# Mutating a minibinder against a Bacillota thioesterase-like protein

An arginine on a loop of the target offers a binder a positive charge, a long side chain to lean on and a backbone open to hydrogen bonding. The target is a fluoroacetyl-CoA-specific thioesterase-like domain-containing protein from Bacillota.

Target sequence, possibly a single domain: MELKTIRIQRVVEQQNLASVMKSGSLDVLATPQMIAWMEEAACLCLDLDQGKTSVGISMNVSHDMASPLGQTITIEAKMVHVEGRKIDYEVQAFQDGKSIGKGVHSRFVVDAQKFMDKTYKK

Starting minibinder: SFVEASDEDESIAELRENLRILLRVRREQEEAAAAGEGPIGESPANLERLIELVEDLIEEREQ

Co-folded model of the target and the binder:
Amino acid sequence: MELKTIRIQRVVEQQNLASVMKSGSLDVLATPQMIAWMEEAACLCLDLDQGKTSVGISMNVSHDMASPLGQTITIEAKMVHVEGRKIDYEVQAFQDGKSIGKGVHSRFVVDAQKFMDKTYKK
Amino acid sequence: SFVEASDEDESIAELRENLRILLRVRREQEEAAAAGEGPIGESPANLERLIELVEDLIEEREQ
């Protein structure tokens, strides 16, 4: 598997605010939304066959700067290591070239139906 | 033949390597929790489901 870096841009909209997502009281980019965008970028690094997906194992990031409604956020996911089905990433988010959050993330590649069967059937 | 019916998408050796990786991750998360450090993101239950899934795949390939 080739190591890839993906960058995406997202604009902070009403549904992305901490006050709306109930992750805080302020009208600023919610931390869980920044994390969700980091996972999205990490997933985009992977070109998986139909029927395969990845699931998150861990996410360890800091959210260092608040972002207002309407701000454009650049999200970067960089693959740094592949070990079998496990993929490790460095993830970061930026606002106008300034880091607003960063850390590490790991995903594991699975057969989607088998993972869902295990999750729902126990 | 029964080998061809398995489709050979992933060998038993590859599955065992992935199990070893997951077990290492579980040990690392347990050590972090014992030291008072908590991971942000995925829960231990998700990791346990991955371990069980890979164990099941190994068992299927050995039958």

That arginine, Arg85, meets the 63-residue binder's N-terminal loop and first helix. The binder's second helix covers target Val55, Phe108, Val110 and Phe115, with Lys114 and Lys118 alongside. Every structure and binding effect described here is computed, not measured. Each variant is built on, and compared with, the best design so far.

## Leu22Arg and Glu52Asp

Binder Leu22, in the first helix, rests on target Phe108, and Glu52, in the second, on target Lys118. The variant is expected to be a weaker binder. It has no reliable pose; a charge against the aromatic ring or aspartate's shorter reach could be responsible.

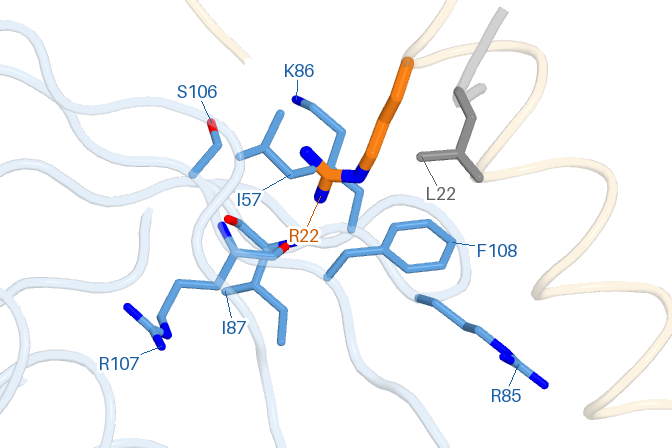
Leu22Arg near Arg85 and Phe108, with the old side chain gray, the new one orange and target residues blue. Each close-up shows one of several predicted models, with close polar atoms joined by dashes; the text counts only contacts that most of the models share.

## Ser43Met

Ser43, in the binder's second helix, has no lasting target contact. With methionine, predicted binding is essentially unchanged. Met43 lies along target Gly56, Ile57 and Ser58, and binder Val25 reaches Ile57, but these contacts bring no evident gain. The starting design stays.

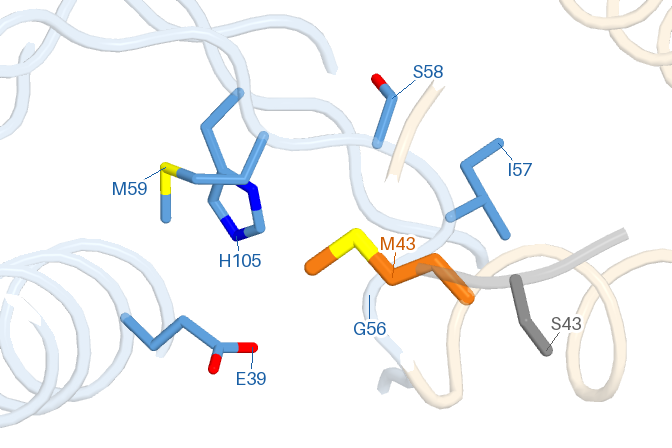
Ser43Met beside target Gly56, Ile57 and Ser58.

## Arg24Trp and Leu50Phe

Binder Arg24, in the first helix, forms a salt bridge with target Glu83, near Lys86. Leu50, in the second, sits against target Val55, Phe108 and Phe115. The pair is predicted to be harmful. Placement is uncertain, but a lost charge pair and crowding by the rings are both plausible causes.

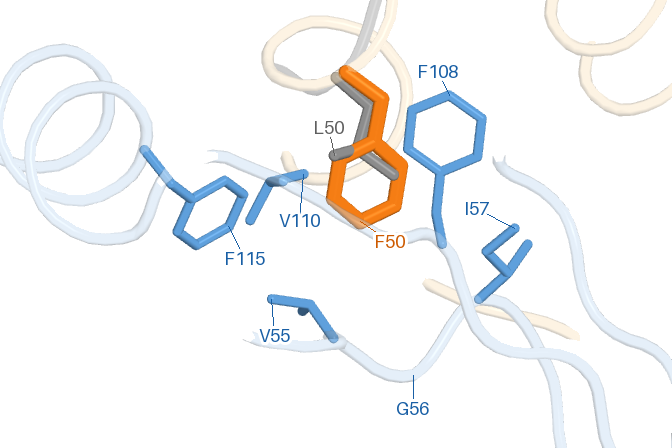
Leu50Phe among target Val55, Phe108 and Phe115.

## Glu10Val and Arg24Asn

The binder's loop residue Glu10 pairs with target Arg85, as Arg24 does with target Glu83. Replacing both is predicted to weaken binding. No dependable pose emerges, perhaps because these salt bridges help orient the binder.

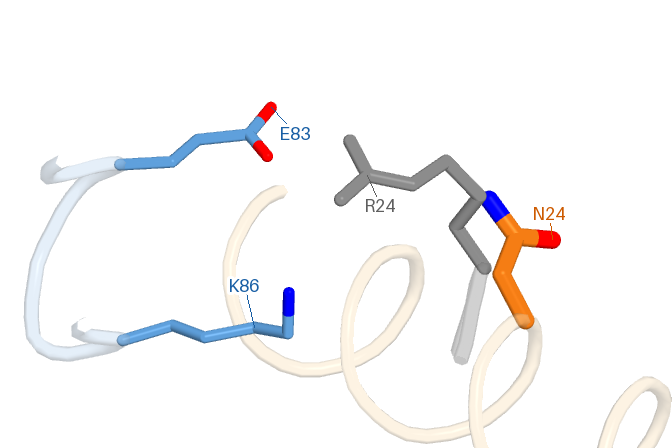
Arg24Asn near target Glu83 and Lys86.

## Pro39Ile

Pro39, in the loop between the binder's helices, has no regular partner on the target. The mutation is predicted to be harmless but is not kept. Ile39 only grazes target Met59, probably burying too little surface to matter.

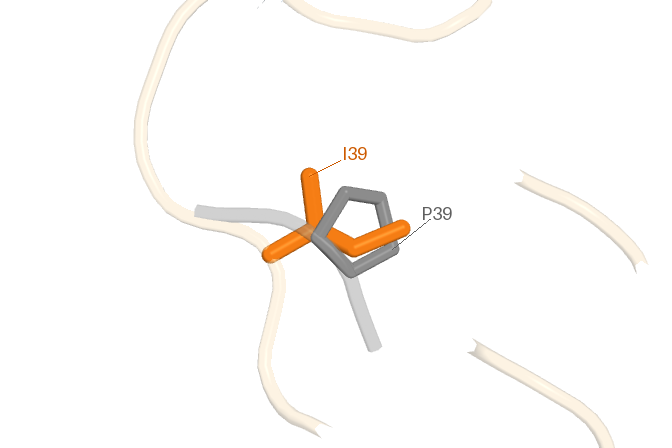
Pro39Ile, with no target residue near enough to draw.

## Glu42His, Glu52Lys and Leu53Ser

Binder Glu42, in the connecting loop, lies along target Gly56 to Ser58, near Glu39. In the second helix, Glu52 touches target Lys118, and Leu53 covers target Val110, Lys114 and Phe115. Predicted binding is reduced. Without a trustworthy pose, lost hydrophobic cover and repulsion between lysines are only candidate explanations.

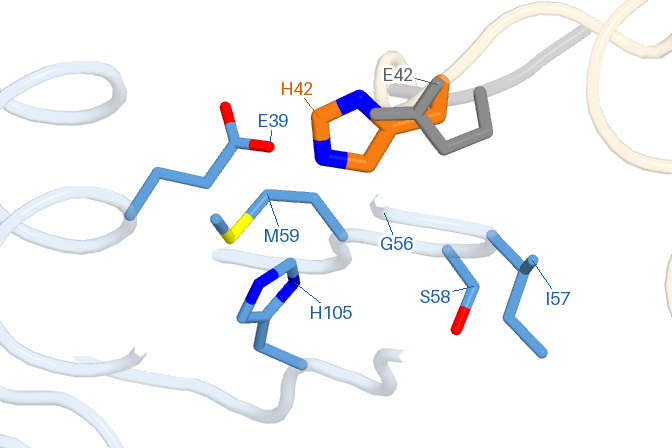
Glu42His near target Glu39, Ile57 and Ser58.

## Asp7Met and Ser43Met

Neither Asp7, in the binder's N-terminal loop, nor Ser43 engages the target consistently. This variant is expected to be a stronger binder and becomes the best design so far.

Met7 settles against target Val110, Asp111 and Lys114, with a backbone hydrogen bond to Asp111. Binder residues 4 to 6 gain hydrogen bonds to target Lys52, Arg85 and Asp111, and Met43 again covers target Gly56 to Ser58. Since Ser43Met alone is neutral, Asp7Met likely makes the difference by anchoring the loop, possibly with help from Met43.

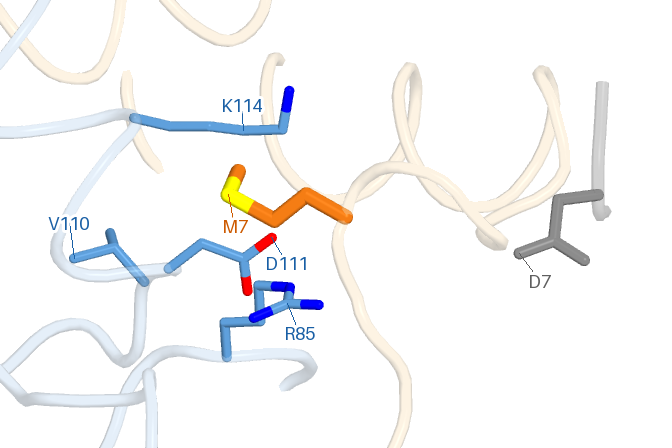
Asp7Met beside target Val110, Asp111 and Lys114.

## Ser1Arg and Val25Phe

The binder's terminal Ser1 brushes target Asp47, while Val25, in the first helix, contacts target Ile57 and Lys86. The mutations are predicted to weaken binding. Arg1 finds no stable partner, Phe25 adds target Ser58, and binder Gln29 loses its hydrogen bond to the Ile57 backbone. The ring may disturb that neighbouring bond.

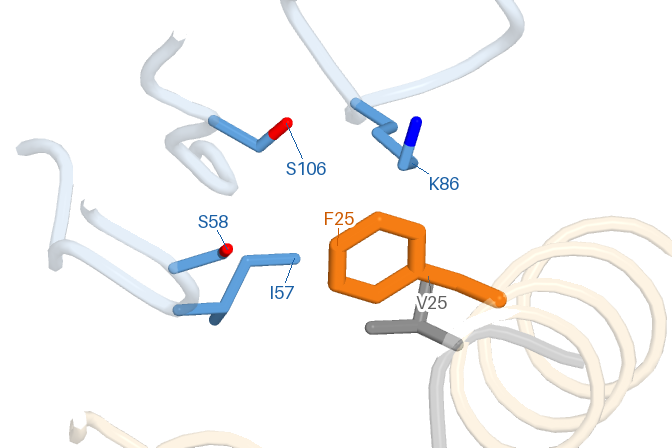
Val25Phe near target Ile57, Ser58 and Lys86.

## Ala5Met

Binder Ala5, in the N-terminal loop, hydrogen-bonds through its backbone to target Lys52 and Arg85. Methionine is predicted to be helpful and is carried forward. In this model only the Arg85 bond remains, and binder Phe2 leaves target Met1, so the contacts do not explain the gain.

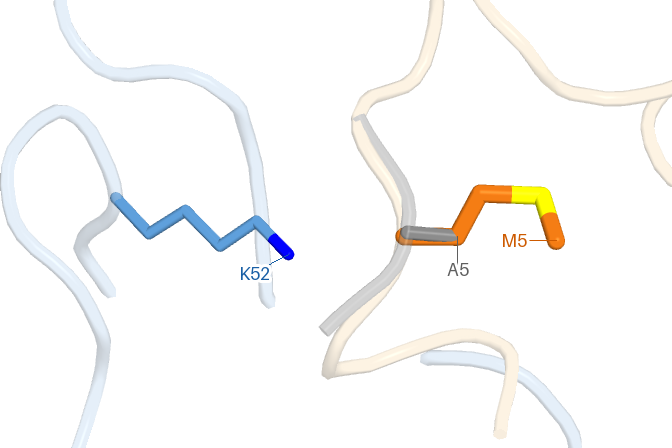
Ala5Met near target Lys52.

## Phe2Asn and Val3Leu

In the same loop, Phe2 touches target Gly84 and makes a backbone bond to Arg85, while Val3 meets target Met1 and Val109. Predicted binding is about the same, and neither mutation is kept. Asn2 only skims Arg85, whereas Leu3 adds target Arg85, Ile87 and a backbone bond to Lys52. Loss and gain may cancel.

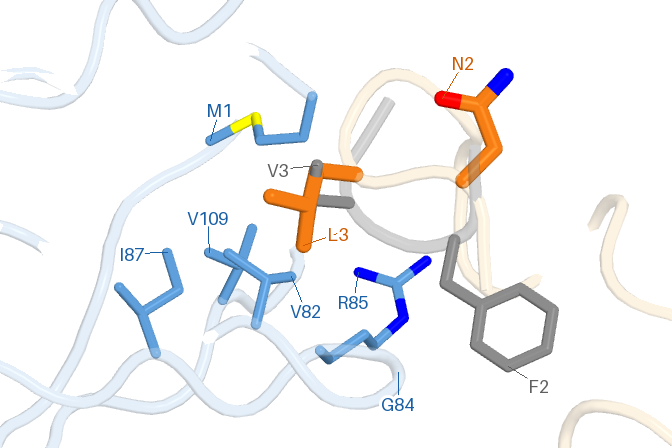
Val3Leu and Phe2Asn near target Met1, Arg85 and Val109.

## Asn18Glu and Pro39His

Asn18, in the binder's first helix, hydrogen-bonds to the backbone of target Arg85 and nestles against it and Phe108. Binder Pro39 grazes target Asn60. Predicted binding is sharply reduced, and no credible pose remains. Glutamate cannot donate a hydrogen bond as the amide can and brings charge beside a ring, making it the likelier, though unproven, cause.

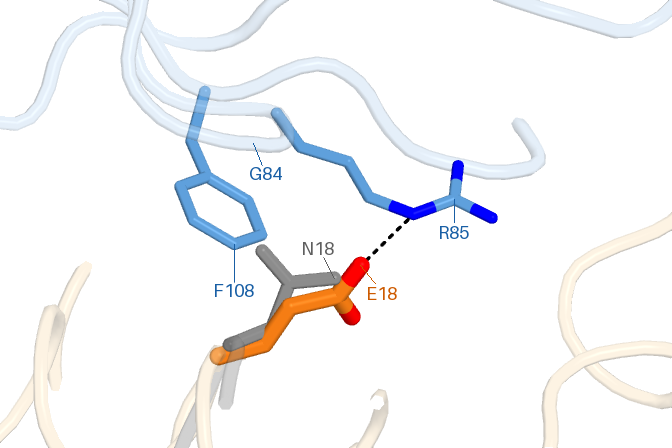
Asn18Glu beside target Gly84, Arg85 and Phe108.

## Ser6Pro, Glu8Asp and Val54Tyr

In the binder's N-terminal loop, Ser6 hydrogen-bonds to target Asp111, and Glu8 forms a salt bridge with target Lys114. Val54, in the second helix, has no steady partner. Predicted binding is improved, and all three are carried forward.

Tyr54 reaches target Phe108, and binder Glu10 leans on target Arg85. Pro6 loses the Asp111 contact, Asp8 merely brushes target Lys52, and Met7 loses its backbone bond. Aromatic packing or a stiffer loop may outweigh these losses.

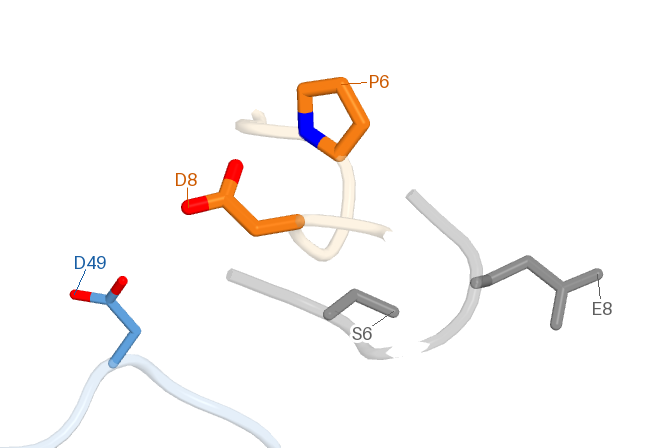
Glu8Asp and Ser6Pro, with target Asp49.

## Ile21Arg and Met43Asp

Binder Ile21, in the first helix, lies against target Glu83 and Lys86, and Met43 against target Glu39, Gly56 and Ile57. The variant is expected to be a much weaker binder. It cannot be placed reliably. Each mutation swaps nonpolar packing for possible repulsion, arginine from Lys86 and aspartate from Glu39.

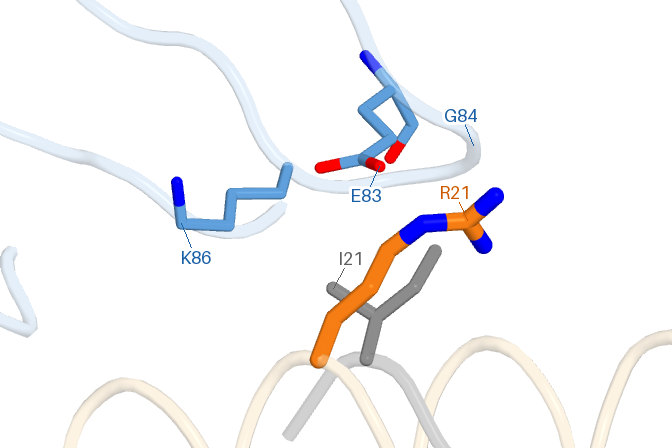
Ile21Arg near target Glu83, Gly84 and Lys86.

## Glu4Asn and Asp8Glu

In the binder's N-terminal loop, Glu4 now has no persistent contact, and Asp8 brushes target Lys52. The pair is predicted to strengthen binding and is kept. Asn4 rests on target Leu48 and Asp49 and hydrogen-bonds to the backbones of Asp47 and Asp49, while binder Phe2 and Val3 regain packing. The restored Glu8 only skims target Asp111 and Lys114. A neutral amide plausibly suits the acidic target loop better than glutamate, though neither mutation is tested alone.

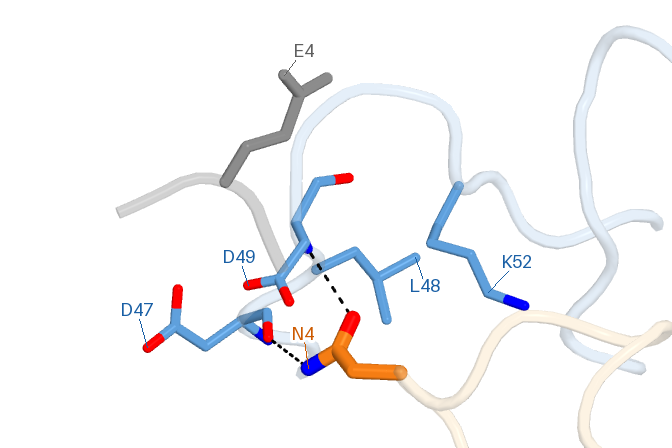
Glu4Asn beside target Asp47, Leu48 and Asp49.

## Arg49Val

Arg49, in the binder's second helix, contacts target Phe115 and Lys118, close to the like charge of Lys122. Valine is predicted to be harmless but is not adopted. It keeps the packing, and binder Leu53 reaches Lys118, suggesting that nonpolar contact matters more here than charge.

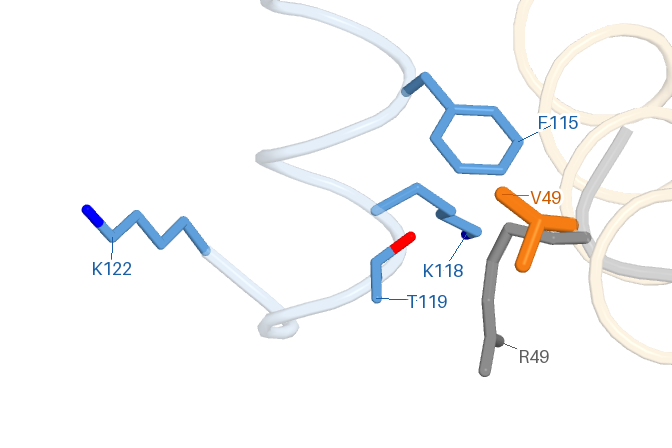
Arg49Val near target Phe115, Lys118 and Lys122.

## Val3Asp, Glu8Asp and Asp56Lys

Binder Val3 touches target Met1 and Val109, with backbone bonds to Lys52 and Arg85. Glu8 skims target Asp111 and Lys114, and Asp56, in the second helix, pairs with target Lys118. The combination is predicted to be very harmful. Asp3 and Lys56 disengage, and binder Phe2 and Asn4 lose contacts. New salt bridges, from binder Asp8 to Lys114 and Asp9 to Lys52 and Arg85, apparently cannot offset a loosened N-terminus and a reversed charge.

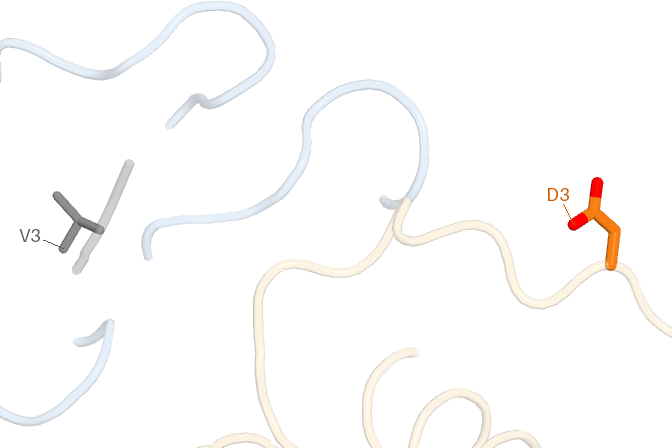
Val3Asp, with no target residue within drawing range.

## Pro6Tyr and Ile40Leu

Both binder loop residues make only glancing contacts, Pro6 with target Lys52, Arg85 and Asp111, and Ile40 with target Met59 and Asn60. Predicted binding is greatly reduced. Leu40 behaves like isoleucine, but Tyr6 holds no contact, and binder Phe2 and Val3 lose packing. Proline may help shape this loop for docking.

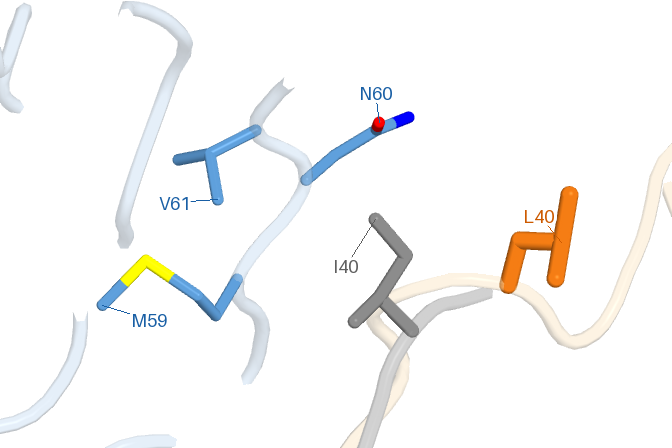
Ile40Leu near target Met59, Asn60 and Val61.

## Arg49Ala, Leu53Tyr and Tyr54Phe

Along the binder's second helix, Arg49 meets target Phe115 and Lys118, Leu53 meets target Lys114, and Tyr54 rests on target Phe108 while hydrogen-bonding to Arg85. The mutations are predicted to weaken binding severely.

The binder shifts and its N-terminus loses contacts. Ala49 keeps only Phe115, and Phe54 still packs but lacks the hydrogen bond. Tyr53 spreads over target Val110, Lys114 and Phe115 and bonds to the Asp111 backbone. Its bulk may displace the helix, though any of the three could contribute.

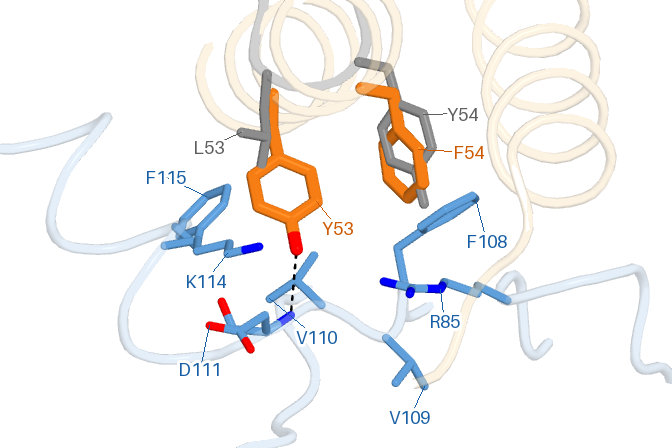
Leu53Tyr and Tyr54Phe among target Arg85, Phe108, Val110 and Phe115.

## What the predictions favor

The best design overall carries Glu4Asn, Ala5Met, Ser6Pro, Asp7Met, Ser43Met and Val54Tyr. It has a confidently modelled interface and is expected to be a much stronger binder than the start.

Final sequence: SFVNMPMEDESIAELRENLRILLRVRREQEEAAAAGEGPIGEMPANLERLIELYEDLIEEREQ

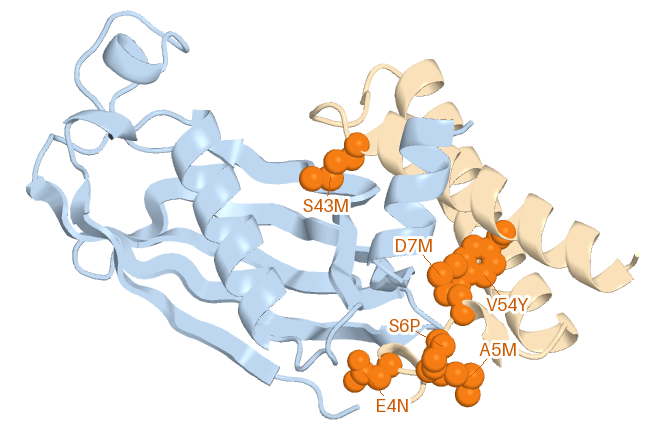
The final complex, with the target pale blue, the binder pale orange and side chains that differ from the start as orange spheres.

The predictions favor a binder whose N-terminal loop joins the interface: hydrophobic side chains at positions 3 and 7, a neutral amide at 4 facing the acidic target loop, methionine at 5 and proline at 6. On the helices, they favor nonpolar residues at 21, 22, 25, 50 and 53, and tyrosine at 54 to meet target Phe108 and Arg85. Binder Asn18, Gln29 and Asn46 supply amides for the target backbone. Acids at 10 and 56 complement target Arg85 and Lys118, and arginines at 20 and 24 complement target Glu83. Binder positions 39, 43 and 49 each tolerate a nonpolar replacement.

The predictions disfavor variants that put charge at binder positions 3, 18, 21, 22 or 43, aromatic rings at 6, 25, 50 or 53, or that remove the salt bridges at 10, 24 or 56. Because these warnings all come from combined mutations, each remains tentative for any single position.